# A minibinder against a bacterial CoA pyrophosphatase

The starting design is a 63-residue minibinder, three helices preceded by an N-terminal loop, set against a bacterial CoA pyrophosphatase.

Target: MTTAIADELRRRLAGDEASANVDLAHETEAAVLVPLFLVGEELHAVFTKRREDMRRHPGEISFPGGRRDHEREPLQTTALREAEEEVGLTPASVELVGTLAPVRTFVTGYVIYPHVGLIPRPDTDWVVSENEVAQVMELPLKALVAGFDKRPVTRRGMTWSTDSYVVGDHFIWGATARILGDLLERIGPLGSA

Starting design: MNLPVHSPENLRMLAEHLRRAKEQGNIQAMKDVLDVLGVDPDDYDEYIARVDEFLEQLKQMYQ

Structure prediction before any mutation:
């Protein structure tokens, strides 16, 4: 079962565009891990929610990840290292099955490189970085698909439309929603089981 | 790390807000637009000092 899902994910996530070269002269590279696991036949994804009292991005929902520790760190290593730091996920337990399209923020000069990893179903509490993470969320992909809409966001008196995913009281937007949308598009019916 | 990712249409609208704030000399309104664009507050002064260059960069992104 687990081996079959890993092979199917690898087939659906194969592609040169996910690893396409970009001009990095003026951009800060970041990596995220998109951790997936099965509950029965239903895929779930793991997200973090930042503490509300953080100076940057309070309460925001994202995949585990961050910037390189040093200039030569492979981005795959960055994704795994940050996931271990933030939620206690052991790198050896992660079966990397592919990557998604890099997400460029354009204005802020970030390029985010998503790495998709299959993990064993979590059966104990996450070991979180209490300084940064308020909550770790395990959300079914089926619920995320059902929660998609283009929704208005208002900040500073300005309103714009954005792709978003709502599950319960969780609101996912921005780069996280872009990554999630690419994932759901590529894996097709696997996200609807 | 969850950063804004704006469509070309959203960038055009935000650039218009920034241009109007600049014409009015409204520094706080300029900062408000920079926040929505995802600019780090530590960098606001640099972006404001070079706002004409930045407006041209935004135009390149939505055209």
């Amino acid at each position: 079962m687990t081996t079959a899902i890993a092979d199917e994910l690898r087939r659906r996530l194969a592609g040169d565009e996910a690893s396409a070269n970009v001009d990095l002269a003026h951009e800060t590279e970041a990596a995220v891990l998109v951790p997936l696991f099965l509950v029965g036949e239903e895929l779930h994804a793991v997200f973090t929610k930042r503490r509300e009292d953080m100076r940057r991005h309070p309460g925001e929902i994202s995949f585990p990840g961050g910037r390189r520790d040093h200039e030569r760190e492979p981005l795959q290593t960055t994704a795994l290292r940050e996931a271990e730091e933030e939620v206690g996920l052991t790198p050896a337990s992660v079966e990397l099955v592919g990557t998604l399209a890099p997400v460029r923020t354009f204005v802020t000069g970030y390029v985010i490189y998503p790495h998709v990893g299959l993990i064993p179903r979590p059966d104990t509490d996450w070991v979180v970085s209490e300084n940064e993470v308020a909550q770790v969320m395990e959300l079914p992909l089926k619920a995320l698909v059902a929660g998609f809409d283009k929704r208005p966001v208002t900040r500073r008196g300005m309103t714009w439309s954005t792709d978003s995913y709502v599950v319960g009281d969780h609101f996912i937007w921005g780069a996280t929603a872009r990554i999630l949308g690419d994932l759901l598009e590529r894996i097709g019916p696997l996200g609807s089981a | 790390m969850n950063l804004p990712v704006h469509s070309p249409e959203n960038l055009r609208m935000l650039a218009e807000h920034l241009r109007r704030a600049k014409e009015q000399g409204n520094i706080q309104a300029m900062k408000d637009v920079l926040d929505v664009l995802g600019v780090d507050p530590d960098d606001y002064d640099e972006y404001i000092a070079r706002v004409d260059e930045f407006l041209e960069q935004l135009k390149q992104m939505y055209q």

The binder's loop runs past the target's G66, Y110, W173 and A175. Helix 1 leans on the target's M158 and W160, helix 2 meets its R156, and helix 3 rests against its F106 and V107. The binder's D40 and D42 form salt bridges in the target's R55 and R56 patch.

All structures and binding changes here come from computation, and none has been checked by experiment. Each step mutates the incumbent, the best design so far, and is compared with it.

## The N-terminal loop and the start of helix 1

Step 1 combines N10->R and Y47->H, and is predicted to weaken binding greatly. In helix 1, arginine keeps the asparagine's contact with target W160 and its hydrogen bond to the backbone of target S161. Position 47, in helix 3, gives up only a glancing touch on target V107. These contacts do not explain so large a drop.

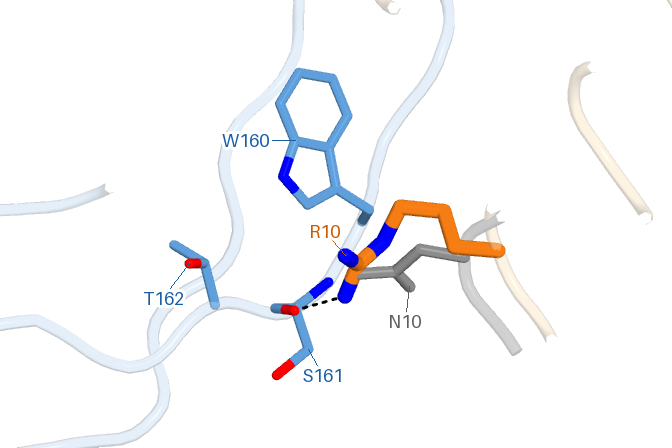
N10->R beside target W160 and S161, with the old side chain gray, the new one orange and target residues blue. In every panel, a dashed line is a polar contact in that particular model; the text follows the consensus of the predictions, so the two can differ.

Step 2, with N2->Q, D32->A and D40->G, scores far below the incumbent. The longer glutamine leaves the hydrogen bonds to target W173, A175 and T176 for a spot beside target H57, E60 and S62. Binder M1 loses its hold on target A30 and S62. Removing the aspartates also erases salt bridges to target R156 and R56, so several losses could contribute.

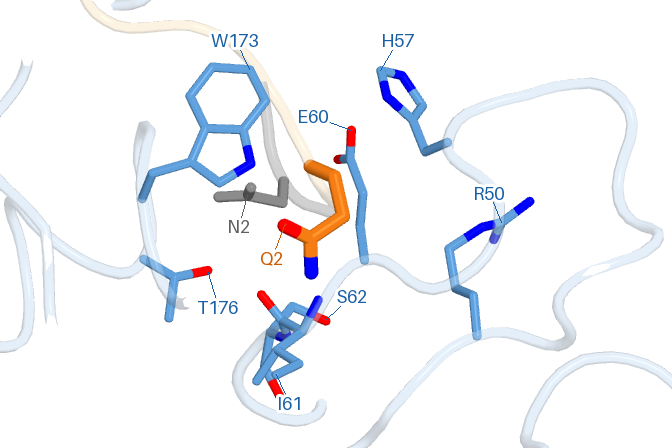
N2->Q among target H57, E60, S62, W173 and T176.

Step 3 brings V5->I, H6->F and M61->L, which together are predicted to strengthen binding. Isoleucine extends the loop's contact from target A175 to T105 and G174. Phenylalanine offers target W160 a less polar ring than histidine, while leucine in helix 3 stays against target F106. Better nonpolar packing is a plausible cause, and all three mutations are carried forward.

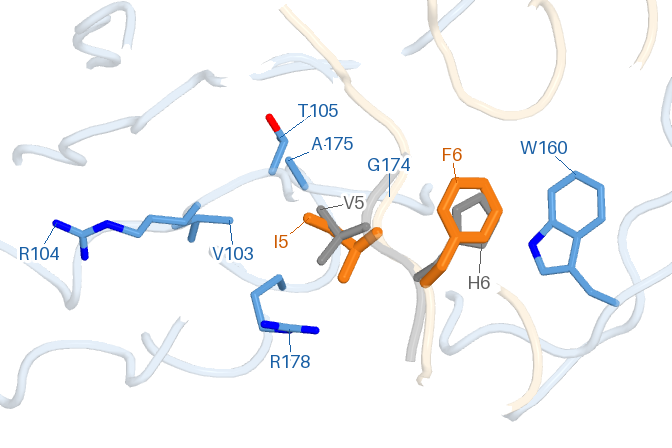
V5->I and H6->F near target T105, W160, G174 and A175.

In step 4, F6->Y and N10->Q score below the incumbent. Both residues still meet target W160, and glutamine retains the bond to target S161. Nearby, binder V36 replaces L14 against target M158. The added hydroxyl or the longer amide may fit less well, but the contacts offer no clear cause.

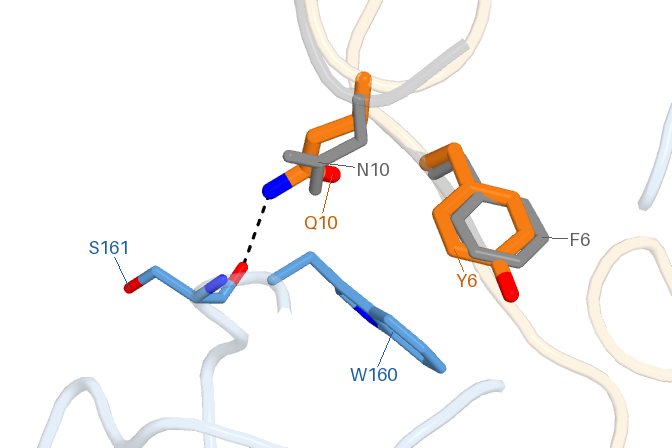
F6->Y and N10->Q beside target W160 and S161.

Step 5 pairs N10->E with V39->N and is predicted to weaken binding. Glutamate preserves the contacts with target W160 and S161, and loop position 39 still only grazes the target around T108. Binder N2 loses a hydrogen bond to target E60. Keeping the same partners at position 10 is evidently no guarantee of the same outcome.

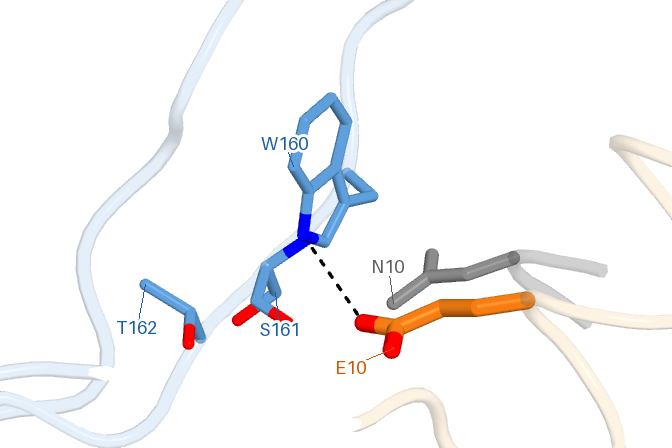
N10->E next to target W160, S161 and T162.

## The loop and the arginine-rich patches

With N2->S, N26->S and D35->F, step 6 scores above the incumbent. Serine 2 gives up the asparagine's bonds to target E60, W173, A175 and T176, but bonds to the backbone of target I61. Binder M1 gains a backbone hydrogen bond with target F63, suggesting that the smaller neighbor lets the loop settle differently.

In helix 2, phenylalanine trades a salt bridge with target R156 for packing against both that arginine and target P58. An aromatic ring suits proline and the long arginine side chain. Position 26 stays clear of the target. All three mutations are kept, though their contributions cannot be separated.

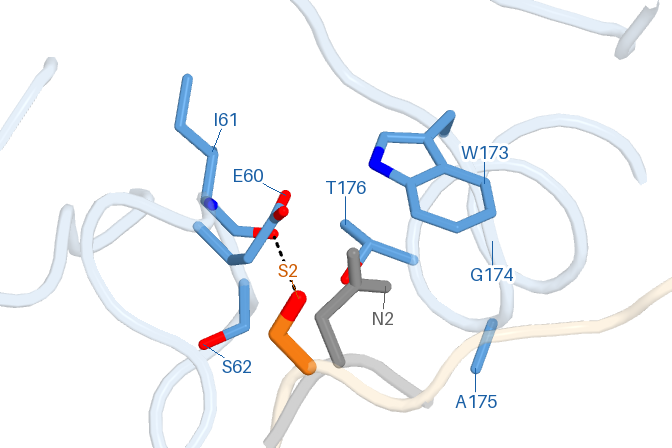
N2->S among target E60, I61, W173 and T176.

Step 7 tries N10->Q and L58->P, with a large predicted loss of binding. Glutamine again keeps the contacts with target W160 and S161. Proline removes the leucine's packing against target V107 and probably distorts helix 3, since it cannot donate a helical backbone hydrogen bond. The backbone link between binder M1 and target F63 also disappears.

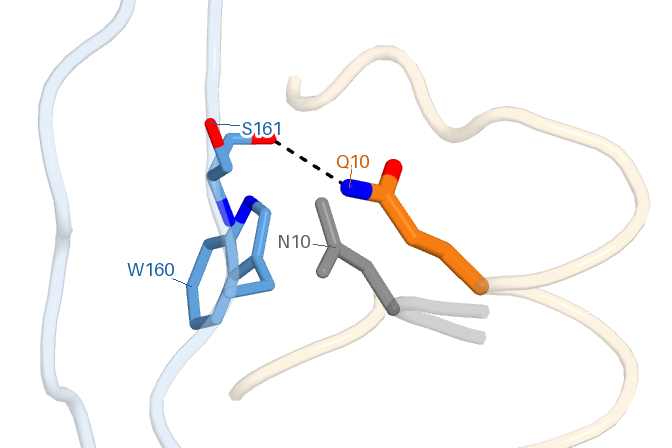
N10->Q beside target W160 and S161.

Step 8, made of N10->G, L37->F and D40->Y, scores far below the incumbent. Glycine abandons target W160 and S161, while phenylalanine in helix 2 still reaches target V107. Tyrosine lies against target R56 and bonds to H57, but the salt bridges from both binder D40 and D42 to R56 are gone. The new contacts apparently cannot offset the losses.

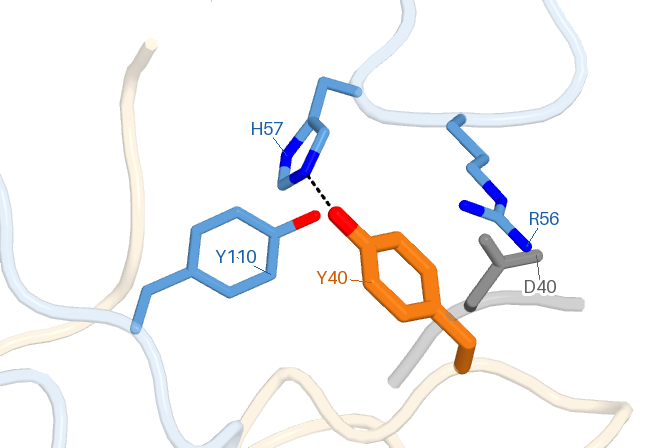
D40->Y near target R56, H57 and Y110.

## The N-terminal pocket and its neighbors

Step 9 introduces M1->F and L3->Q, and is predicted to strengthen binding. Phenylalanine keeps the methionine's contacts with target A30, G66, Y110 and I112, along with the backbone bonds to S62 and F63, and adds G65. A flat ring can lie close against glycines, which have no side chain in the way.

Glutamine 3 stays against target T105 and Y110 and keeps the backbone bond to A175. It exchanges target H57 for I112 and adds a hydrogen bond to target T108, which leucine's side chain cannot make. Both mutations pass into the new incumbent.

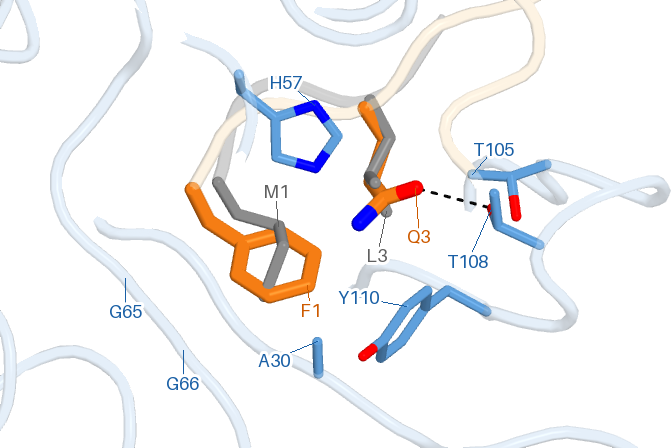
M1->F and L3->Q among target A30, G65, G66, T108 and Y110.

Step 10 applies Q3->Y, P4->Y and F6->L, and scores far below the incumbent. Position 3 keeps only target I112, losing its bonds to T108 and A175. Position 4 moves from target W173 to H57 and E60, and position 6 leaves target W160 and W173. With binder F1 also losing its bond to target F63, much of the loop seems displaced.

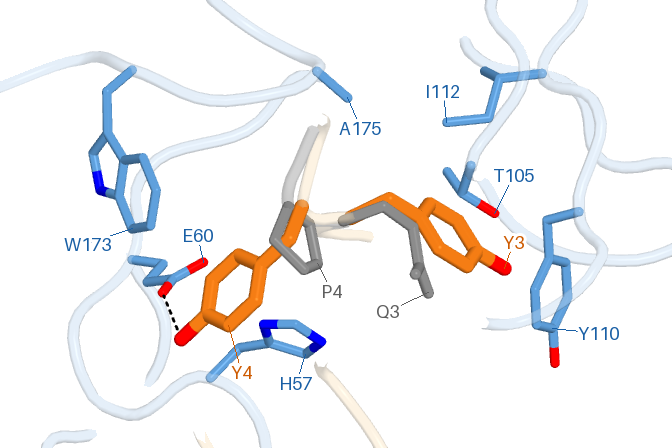
Q3->Y and P4->Y near target H57, E60, I112 and W173.

In step 11, N10->S and L11->P are predicted to weaken binding sharply. Serine still touches target W160 but no longer bonds to S161. Proline loses the leucine's contact with target V107 and may also disturb helix 1.

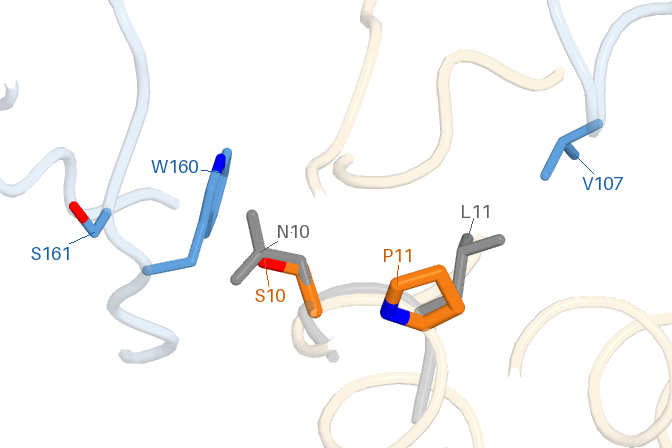
N10->S and L11->P near target V107, W160 and S161.

For step 12, F1->L and H17->D score below the incumbent. Leucine keeps the backbone bonds and reaches target V32, but loses target A30, G66 and Y110, so it may fill the pocket less well. Aspartate in helix 1 stays against target M158, putting a charge beside a nonpolar side chain. Binder M13 also slips off target W160.

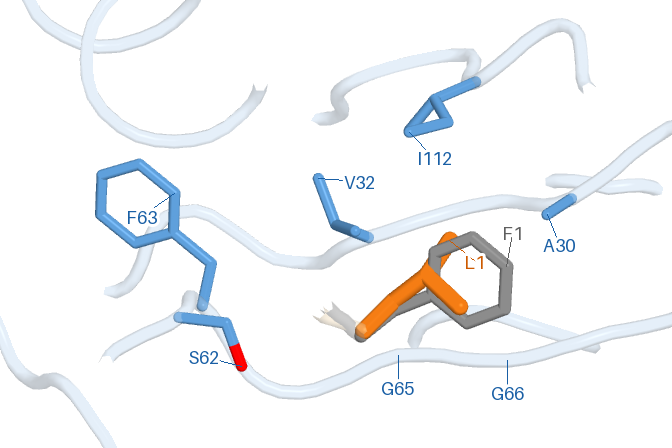
F1->L among target A30, V32, G65, G66 and I112.

Step 13 makes Q3->M and L37->V, leaving predicted binding about the same. Methionine replaces the hydrogen bond to target T108 with packing and retains the backbone bond to target A175. The smaller valine still meets target V107. The glutamine's side-chain bond therefore looks dispensable, at least in this pairing. The incumbent stays.

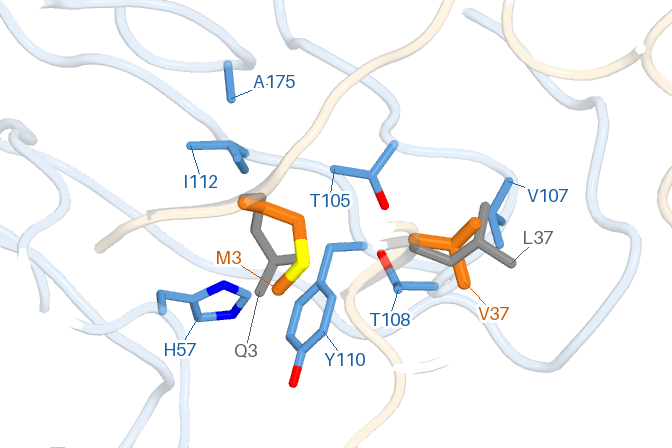
Q3->M and L37->V near target T105, V107, T108 and Y110.

Step 14, with F1->M, Q3->Y and V51->I, is predicted to weaken binding. Methionine gains target V32 but loses A30 and I112. Tyrosine keeps the backbone bond to target A175 this time, while trading T108 and I112 for H57. Position 51, in helix 3, has no lasting target contact either way. A poorer fit around target I112 is one possible cause.

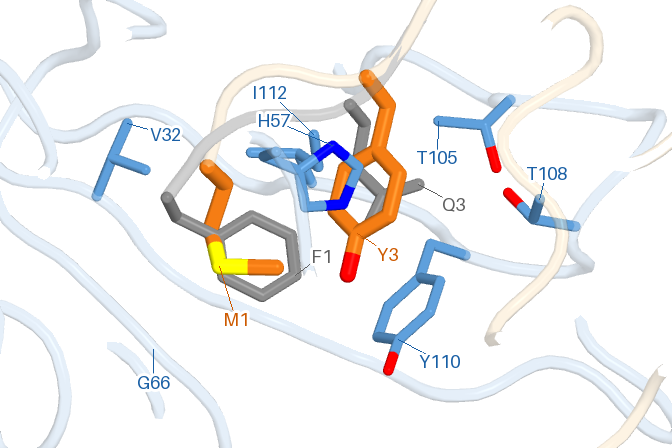
F1->M and Q3->Y near target V32, H57, T108, Y110 and I112.

## The helical face and the loop anchor

Step 15 combines L11->W, D32->W and V33->M, and scores far below the incumbent. The original residues meet target V107, R156 and M158, respectively. No reliable placement emerges for the variant, so its contacts are unknown. The larger side chains may crowd the interface or the binder's core, and tryptophan cannot replace the salt bridge to target R156.

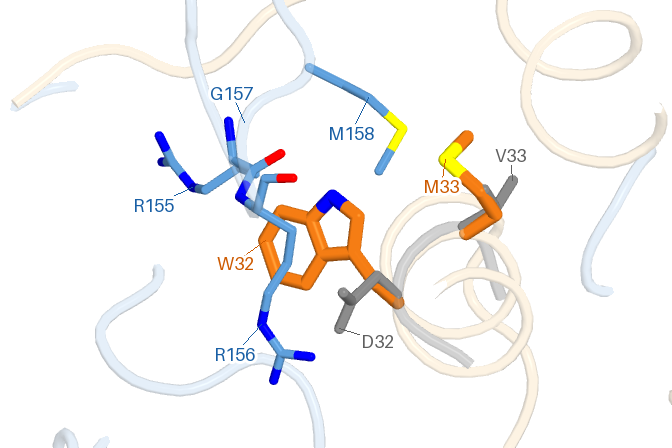
D32->W and V33->M near target R155, R156 and M158, with the variant laid onto the earlier design's pose.

Step 16 uses F1->S, Q3->I and L58->D, and is predicted to weaken binding greatly. Serine only brushes the pocket that phenylalanine filled, and the backbone bonds to target S62 and F63 vanish. Isoleucine retains most of position 3's contacts, though not the bond to target T108. Aspartate hardly reaches target F106 and V107, a nonpolar patch ill suited to its charge. Positions 1 and 58 are the likelier causes.

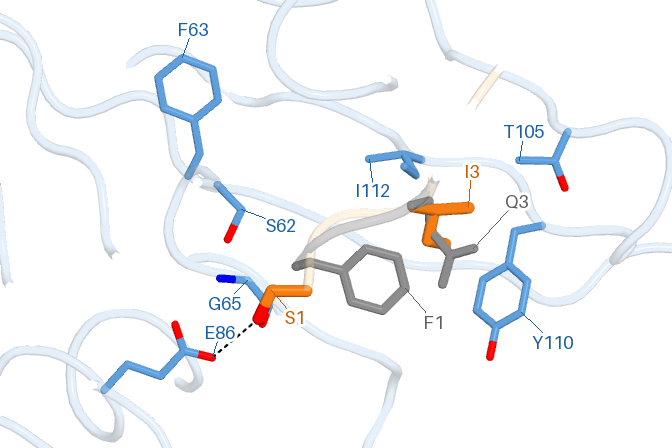
F1->S and Q3->I near target S62, F63, G65, Y110 and I112.

In step 17, H17->D, L37->V and L61->R score below the incumbent. They keep their respective partners, target M158, V107 and F106, but binder M13 again leaves target W160. Since L37->V appeared in a neutral step, suspicion falls on the new charges beside nonpolar target residues.

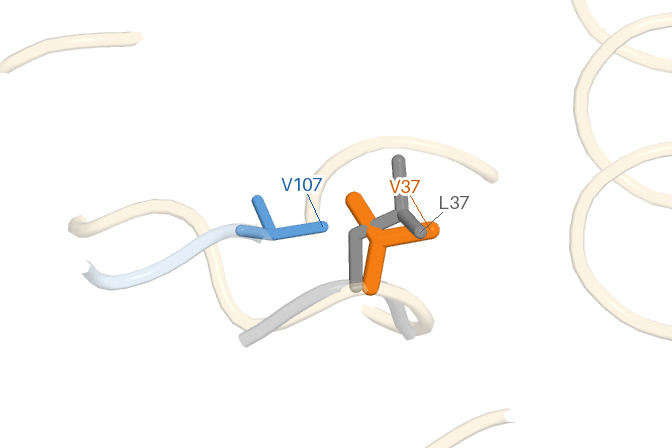
L37->V beside target V107.

Step 18 brings M13->Q, F35->N and F54->W, and predicted binding weakens. Glutamine in helix 1 only skims target W160, where methionine packed. Asparagine keeps target R156 but loses P58. Tryptophan in helix 3 makes fuller contact with target V107, apparently too little to compensate.

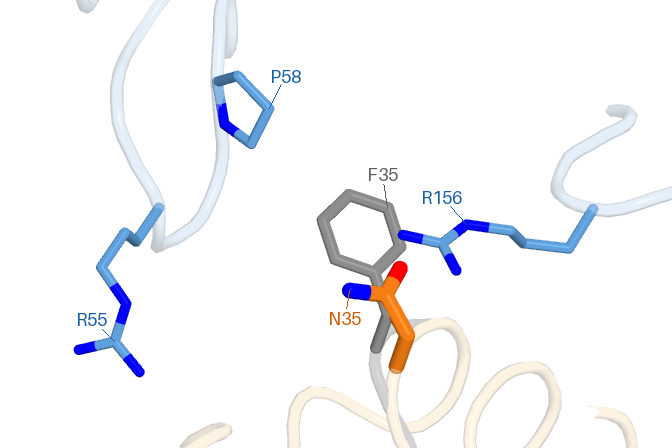
F35->N near target R55, P58 and R156.

## What this target wants

The best design is the one from step 9, and it scores far above the start. It carries M1->F, N2->S, L3->Q, V5->I, H6->F, N26->S, D35->F and M61->L.

Final design: FSQPIFSPENLRMLAEHLRRAKEQGSIQAMKDVLFVLGVDPDDYDEYIARVDEFLEQLKQLYQ

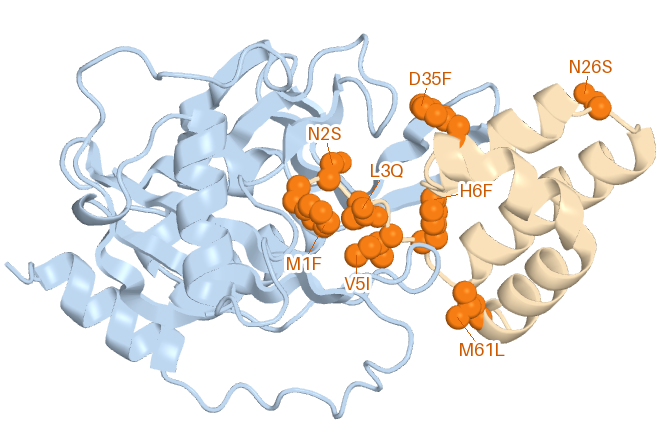
The final complex, with the target pale blue, the binder pale orange and side chains that differ from the start as orange spheres.

Every step changed several residues, so preferences at single positions are inferences. The predictions favor an N-terminal loop anchored by backbone hydrogen bonds to target S62, F63 and A175. They favor phenylalanine at binder position 1 against target G65 and G66, a small serine at 2, and glutamine or methionine at 3. Binder P4, I5 and F6 supply nonpolar cover for target W173, A175 and W160.

Along the helices, the predictions favor keeping binder N10 and M13 against target W160, and uncharged residues at 14, 17 and 33 against target M158. Aliphatic side chains at binder 11, 37, 58 and 61 suit the target's F106 and V107 patch. The target's arginines call for a mixture: aspartates at binder 32, 40 and 42 for salt bridges, and phenylalanine at 35 against target P58 and R156.

The predictions disfavor prolines replacing helical leucines, new charges beside nonpolar patches, a small residue at binder position 1, and several bulky substitutions at once. Every variant that replaced binder N10 also scores lower, even when its contacts survive.